The target is a DUF1801 domain-containing protein from Stenotrophomonas: MTAPVDFTAKCFGANLRLTRDSDSSWRISLYTFVGKNKTLRNIAFACTHPGKVPRVVPPDADADTPAALWLGSAAFDLPDTLAPKIQAFLAEHAKGGAA

The starting binder is a 125-residue nanobody: EVQLVESGGGVVQPGGSLRLSCAASGFTFRGYTMSWVRQAPGKGPEWVSSIFVFFGFTLYADSVKGRFTISRDNSKNTLYLQMNSLRPEDTALYYCARDPPYSEEVSDEFDFDHSSQGTLVTVSS

Co-folded model of the target and the binder:
Amino acid sequence: MTAPVDFTAKCFGANLRLTRDSDSSWRISLYTFVGKNKTLRNIAFACTHPGKVPRVVPPDADADTPAALWLGSAAFDLPDTLAPKIQAFLAEHAKGGAA
Amino acid sequence: EVQLVESGGGVVQPGGSLRLSCAASGFTFRGYTMSWVRQAPGKGPEWVSSIFVFFGFTLYADSVKGRFTISRDNSKNTLYLQMNSLRPEDTALYYCARDPPYSEEVSDEFDFDHSSQGTLVTVSS
């Protein structure tokens, strides 16, 4: 069992939070804030089964598709500058779940 | 060069409708979350509505929800704001803005990197 770790960034105007939980499951939240009161609004949420690591799928120039982050059955397009940062985060922390 | 050019402003009576357009050029429009912002005389900017890259997800300020509709046509590189049931308090300079695709820090605000000059909407009897 390991301490939870988070990665956060703005992703196409939304706040992205990618979390590895202590049971080695992974979850992503896309969220924003609305109005003067800054009310949180969730855009999307997804998780993996424990032991299933999310993956960054590279862009496909032939299909004109951007890079994407896959968690379970969900996929989220990534900016070119964000994709390698998430990939590095996954490389650093994906094995931590095996401890 | 990134350009955002809006149109469609004017004078309308309370209860009336207007449709604003924002023509975009110089960037890959479909890959950007886009917003409408308004600024009433003597006030600071007020966020009105956004349409996200993700799933076409849309958001509205409480003051306009149910009356305004944001939309986009990626084949025409154009953002729209349909404004119905207009009220005198909707009187403002309306402009469109582009949110950058990436930032290292999360925030509770949009961080627009480009905006248009604005089009005046006046709602008065």
């Amino acid at each position: 069992m390991t301490a939870p770790v988070d990665f956060t960034a703005k992703c196409f105007g939304a706040n992205l939070r990618l979390t590895r939980d202590s049971d080695s499951s992974w979850r992503i939240s896309l969220y924003t804030f609305v109005g003067k009161n800054k009310t949180l609004r969730n855009i999307a949420f997804a998780c993996t089964h424990p032991g299933k690591v999310p993956r960054v799928v590279p862009p496909d120039a032939d299909a004109d598709t951007p890079a994407a982050l896959w968690l379970g059955s969900a996929a989220f397009d990534l900016p070119d500058t964000l994709a390698p940062k998430i990939q590095a985060f996954l490389a650093e922390h994906a094995k931590g779940g095996a401890a | 060069e990134v350009q955002l050019v809006e149109s469609g402003g004017g004078v309308v009576q309370p209860g009336g409708s207007l449709r604003l357009s924002c023509a975009a050029s110089g960037f890959t429009f479909r890959g950007y979350t886009m917003s409408w912002v308004r600024q009433a005389p003597g006030k600071g900017p007020e966020w009105v509505s956004s349409i996200f890259v993700f799933f076409g997800f849309t958001l509205y300020a409480d003051s306009v929800k149910g009356r305004f509709t944001i939309s986009r046509d990626n084949s025409k590189n154009t953002l729209y704001l349909q404004m119905n049931s207009l009220r005198p308090e909707d009187t403002a300079l309306y402009y469109c803005a582009r949110d950058p695709p990436y930032s290292e820090e999360v925030s509770d605000e949009f961080d627009f990197d480009h905006s248009s000059q604005g089009t005046l909407v006046t709602v008065s009897s």

The site is a set of strands and adjoining loops, centred on the target's F12. The nanobody's CDR2 lays hydrophobic side chains against target F12, A14, L30, I43 and F76. CDR3 pairs its backbone with target K10 and F12 and reaches both the helix at L82 and the loop at K38. Numbering is sequential along each chain, with no antibody scheme applied.

All structures and binding effects here are computed, not measured. Each variant is built on the best design so far, the reference, and compared with it.

The first variant, F54L in CDR2 with D111P in CDR3, is predicted to keep binding steady. Leucine retains the phenylalanine's contacts with target F12 and L30, trading C11 and A14 for D77, while the proline only grazes target K10. The starting design remains the reference.

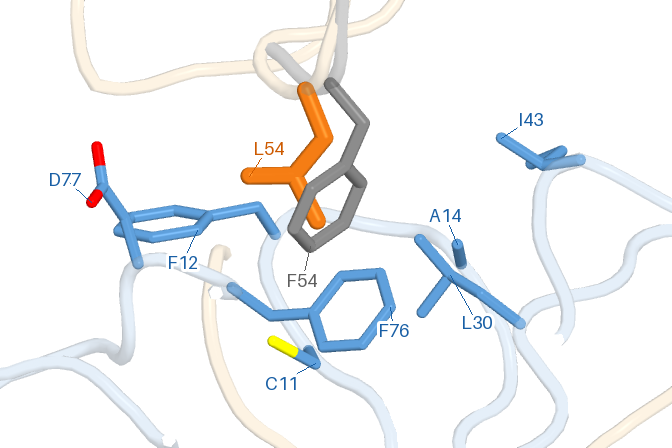
F54L near target F12, L30 and D77, with the old side chain gray, the new one orange and target residues blue. Throughout, dashed lines are the polar contacts of just the one model drawn; the text follows the consensus of the predictions, so the two can differ.

Carrying F54H and V106P, the binder underperforms the reference in predicted binding. The pose shifts: histidine leaves the target's F12 and L30 for P66, A68 and A75, and hydrogen-bonds to D77. Proline loses target A9, and binder T33 loses its bond to the F12 backbone. Either mutation could be responsible.

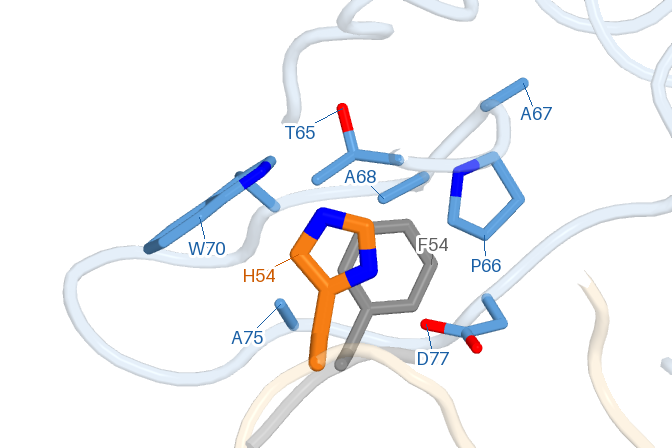
F54H near target P66, A68, A75 and D77, with the old binder laid onto the new pose.

After F55I and P101F, the binder is expected to hold on far more loosely, and it cannot be placed reliably. In the reference, F55 rests on target F76, while P101 sits against target F12 and P79 and pairs with the F12 backbone. Replacing that compact, rigid proline plausibly disrupts CDR3.

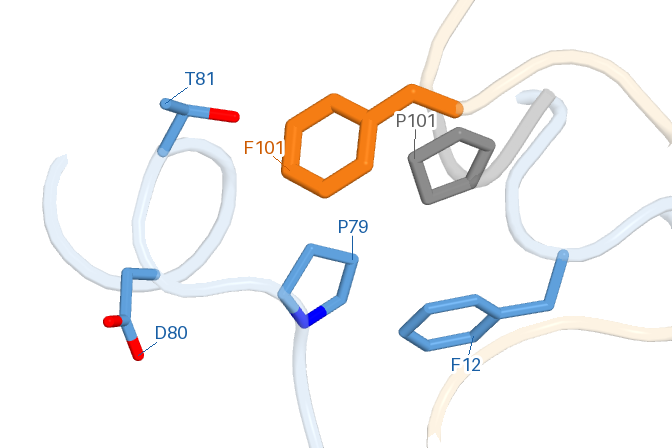
P101F beside target F12 and P79.

Here F57W with F110I lowers predicted binding sharply, leaving no trustworthy pose. Binder F57 normally covers target I43, where tryptophan may be too large. F110 only brushes target G13 and T32, so any role it has may lie in supporting CDR3 itself.

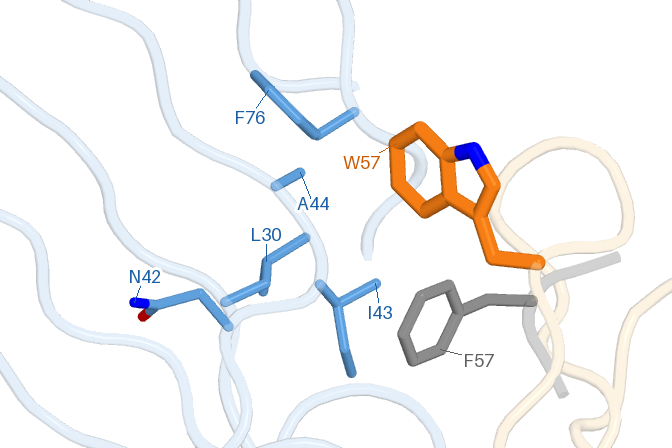
F57W beside target N42, I43 and A44.

The variant with Y102N and S107N falls short of the reference in modelled binding. Tyrosine spans target A9, P79, T81, L82 and K85; asparagine hydrogen-bonds to T81 but no longer reaches A9 or K85. Binder N107 adds a bond to target K10. The new polar contacts apparently do not repay the lost packing.

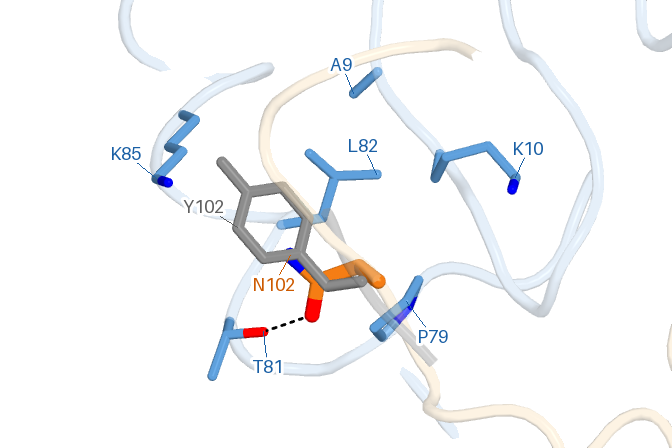
Y102N among target P79, T81, L82 and K85.

With G31S in CDR1 and V106P, the predicted grip is about as tight as the reference's. Serine settles against target F12, which glycine scarcely reached, and proline keeps target T8 and N15 while losing A9. This tolerance points toward the histidine as the trouble in the earlier F54H pairing.

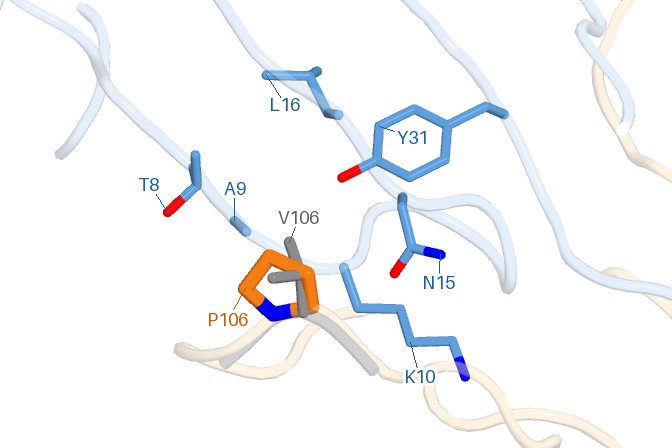
V106P beside target T8, A9 and N15.

Together, P100L and Y102I greatly reduce computed binding, and no dependable complex emerges. Binder P100 hardly meets target F12 and G13, but may set the loop's shape. A short, branched isoleucine also seems ill-suited to the tyrosine's broad seat against the target helix.

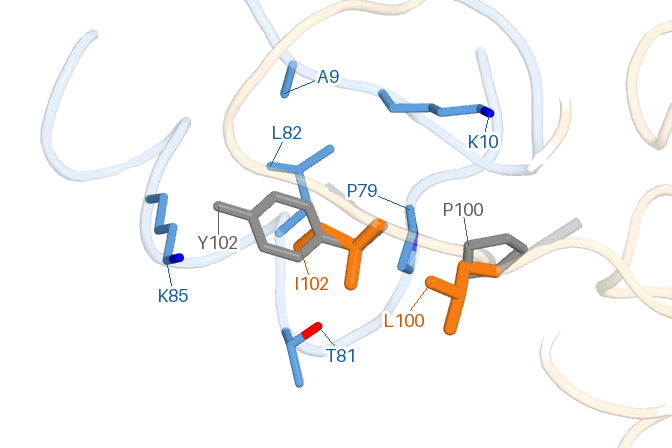
Y102I and P100L, with target P79, T81, L82 and K85.

A binder bearing G31I and F52H is predicted to bind less well than the reference. Isoleucine gains packing against target F12, but histidine keeps only A14 and I43, giving up G13 and T32. That largely nonpolar patch probably prefers phenylalanine to a smaller, polar ring.

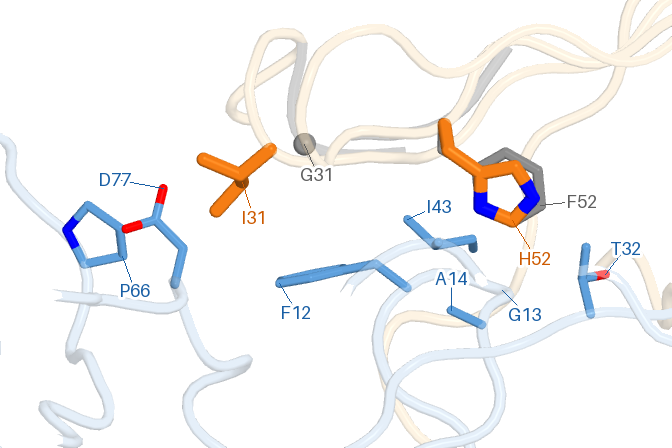
F52H and G31I, with target F12, G13, A14, T32 and I43.

After F55L and F110V, the modelled hold is much looser, with no reliable pose to inspect. Both mutations remove aromatic rings, one from against target F76 and one from the margin near target G13 and T32. Shrinking F110 again accompanies a large loss that its slight contacts do not explain.

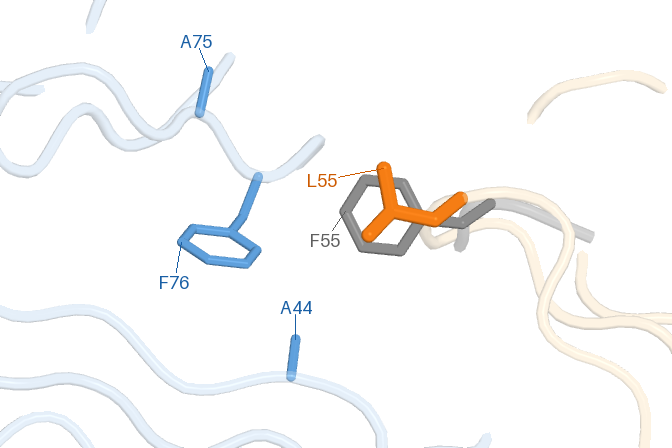
F55L near target A44, A75 and F76.

Here Y102E with V106P lowers predicted binding. Glutamate hydrogen-bonds to target T81 and forms a salt bridge with K85, and further salt bridges appear elsewhere, yet both mutated residues lose target A9. Since V106P was tolerated before, the likelier cost is the missing aromatic ring.

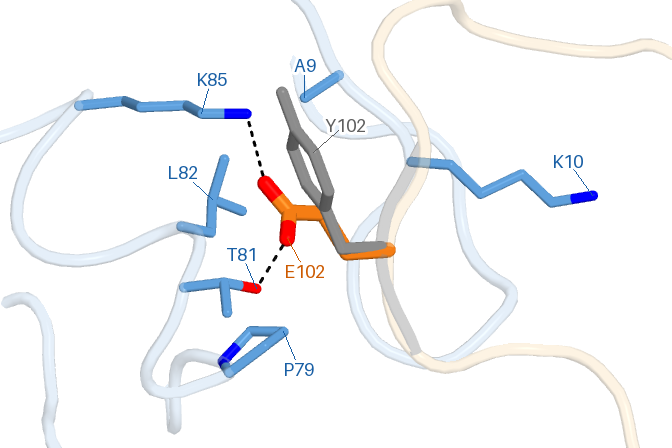
Y102E among target P79, T81, L82 and K85.

Carrying G31S and F55N, the binder matches the reference in computed binding. Serine skims target F12 and P66, while asparagine gives up target F76 and just brushes A44. The F55 ring thus looks dispensable, which shifts suspicion for the earlier large losses toward P101F and F110V.

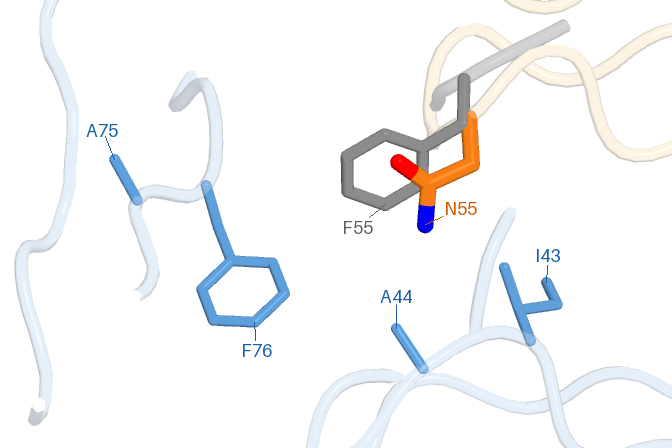
F55N near target A44 and F76.

After D108Y and E109D, the binder is expected to hold about as tightly as the reference. Tyrosine lies against target F33 and K38, as aspartate did. D109 keeps the backbone bond to target K10 and adds a salt bridge to K38, perhaps offset by thinner packing at binder F52 and F54.

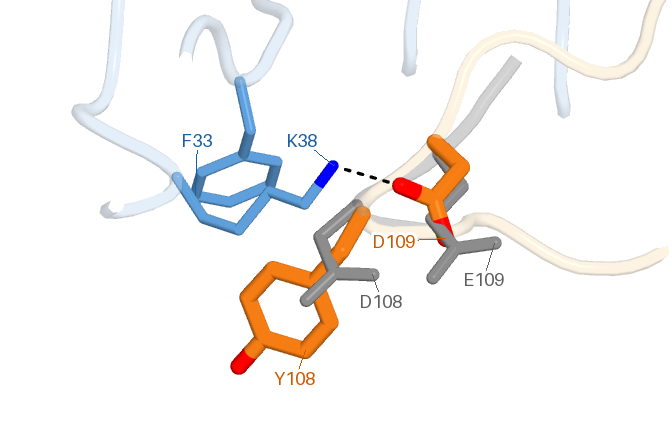
D108Y and E109D beside target F33 and K38.

Here G31S with F54I raises predicted binding, and this variant becomes the reference. Serine, like glycine, only grazes target F12. Isoleucine keeps target F12 and L30 while shedding C11 and A14. The contacts do not explain the gain, although G31S has so far appeared in neutral variants, hinting that isoleucine matters more.

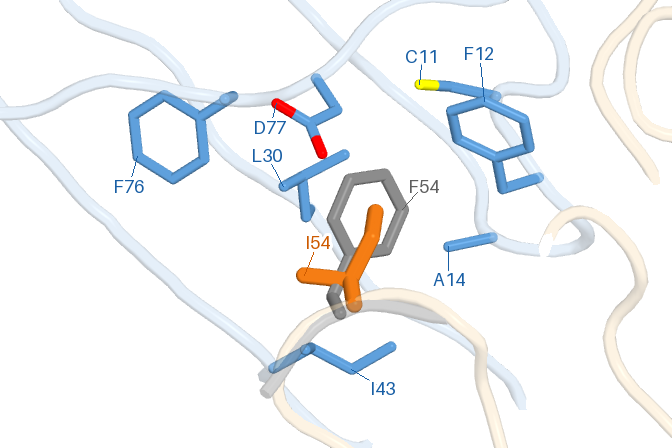
F54I among target C11, F12, A14 and L30.

The variant with S107R and D108Y falls far below this new reference in modelled binding. Arginine keeps serine's backbone bond to target N15 but brings a positive charge up to target K10, and binder E109 loses its backbone bond to that lysine. Tyrosine retains target F33 but loses K38. As D108Y was tolerated earlier, charge repulsion is the likelier cause.

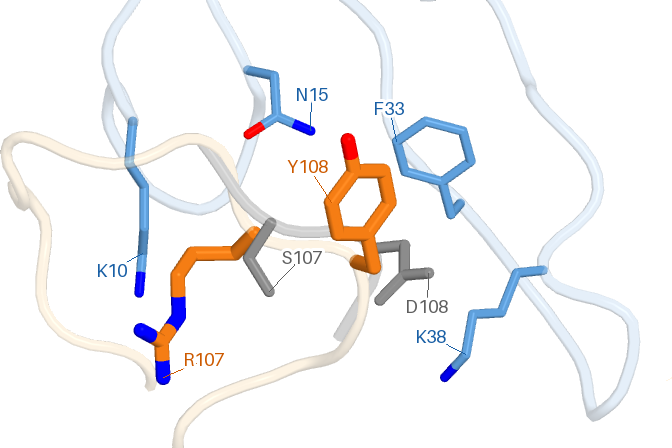
S107R and D108Y, with target K10, N15, F33 and K38.

With Y102V and S107Y, the predicted grip is far weaker, and the binder finds no convincing placement. Valine removes the ring that lay along target P79, T81, L82 and K85, while tyrosine adds bulk where serine's backbone met target N15. Either could unseat CDR3.

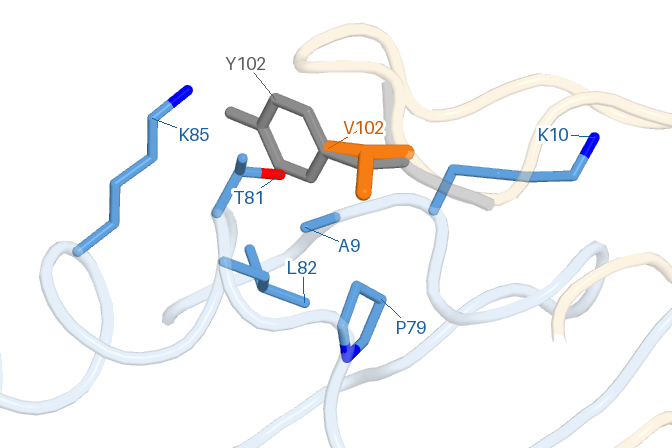
Y102V facing target P79, T81, L82 and K85.

Together, S31Y and D108E improve computed binding, and both are carried forward. Tyrosine lies against target F12 and P66, where serine made little contact. Glutamate keeps target F33 and K38, though without aspartate's backbone bond to K38. The added aromatic packing is a plausible explanation, but the two effects are not separated.

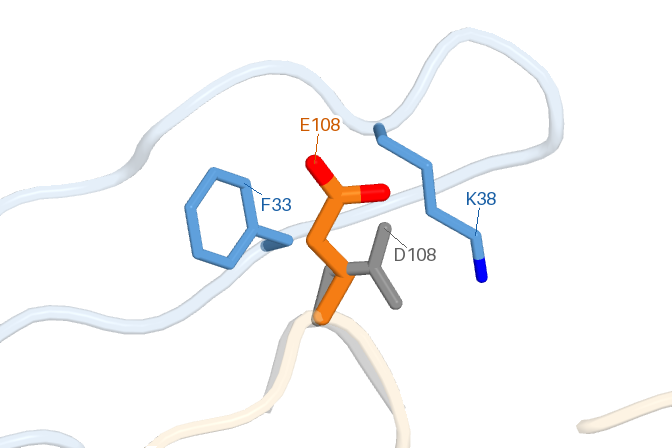
D108E beside target F33 and K38.

Bearing I54H and L59T, the binder outperforms the reference in predicted binding and replaces it. Histidine keeps target F12 and L30, adds C11 and hydrogen-bonds to the D77 backbone. Threonine, just past CDR2, keeps target V34 but releases T32 and R41, and binder F57 now meets R41. Unlike in the earlier F54H variant, histidine stays in the hydrophobic patch, so its value seems to depend on the surrounding sequence.

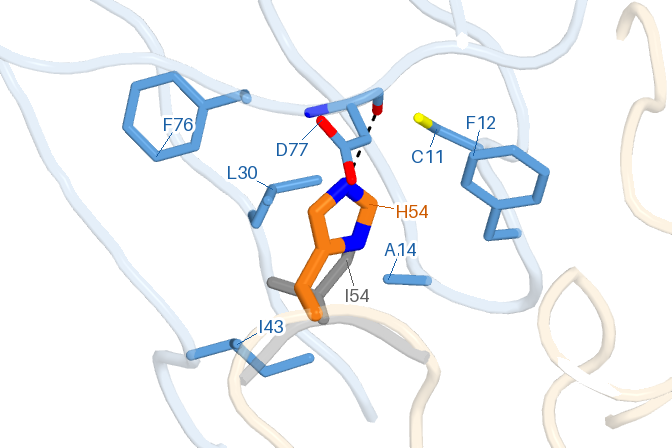
I54H among target C11, F12, L30 and D77.

After S107N and E108F, the binder is expected to hold more loosely than the reference. Asparagine again hydrogen-bonds to target K10, while binder E109 loses its backbone bond there. Phenylalanine keeps target F33 and K38 but removes a negative charge. Since an aromatic residue at 108 can be tolerated, disturbance around K10 may be the larger cost.

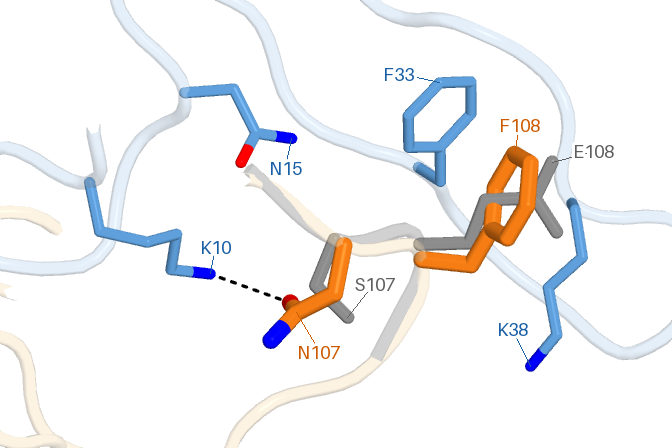
S107N and E108F, with target K10, N15, F33 and K38.

The best design overall differs from the start by G31Y, F54H, L59T and D108E, and is predicted to bind far better, with a confidently modelled interface: EVQLVESGGGVVQPGGSLRLSCAASGFTFRYYTMSWVRQAPGKGPEWVSSIFVHFGFTTYADSVKGRFTISRDNSKNTLYLQMNSLRPEDTALYYCARDPPYSEEVSEEFDFDHSSQGTLVTVSS

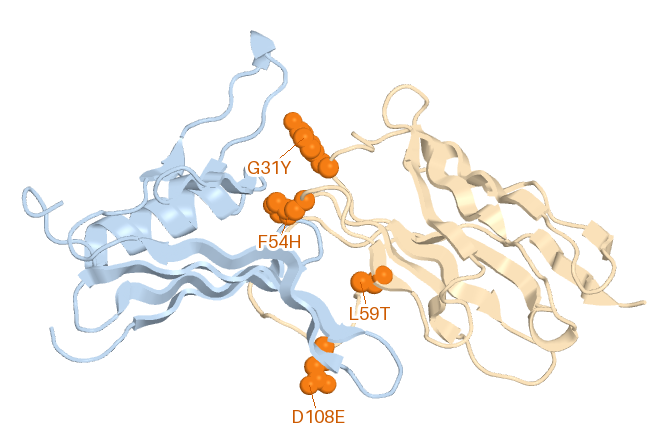
The final complex, with the target pale blue, the binder pale orange and side chains that differ from the start as orange spheres.

The predictions favor a binder that surrounds target F12 and its neighbours with rings and nonpolar side chains: tyrosine at 31, phenylalanine at 52, valine at 53 and proline at 101. Position 54 should pack against target F12 and L30, as isoleucine does, or as histidine does when it also reaches the D77 backbone. Position 102 favors tyrosine against the target helix, and 107 a small serine, leaving binder S103 and E109 their backbone bonds to target K10. Around the rim, the best design sets R30 against target D64, F57 against I43, and acidic residues at 108 and 109 beside K38.

Binder positions 55, 59, 106 and 108 accept at least some substitutions. The predictions argue against positive charge or bulk at 107, and against trading the packing at 52 or 102 for polarity. They also suggest leaving F57, P100, P101 and F110 alone, though the evidence for each comes from paired mutations.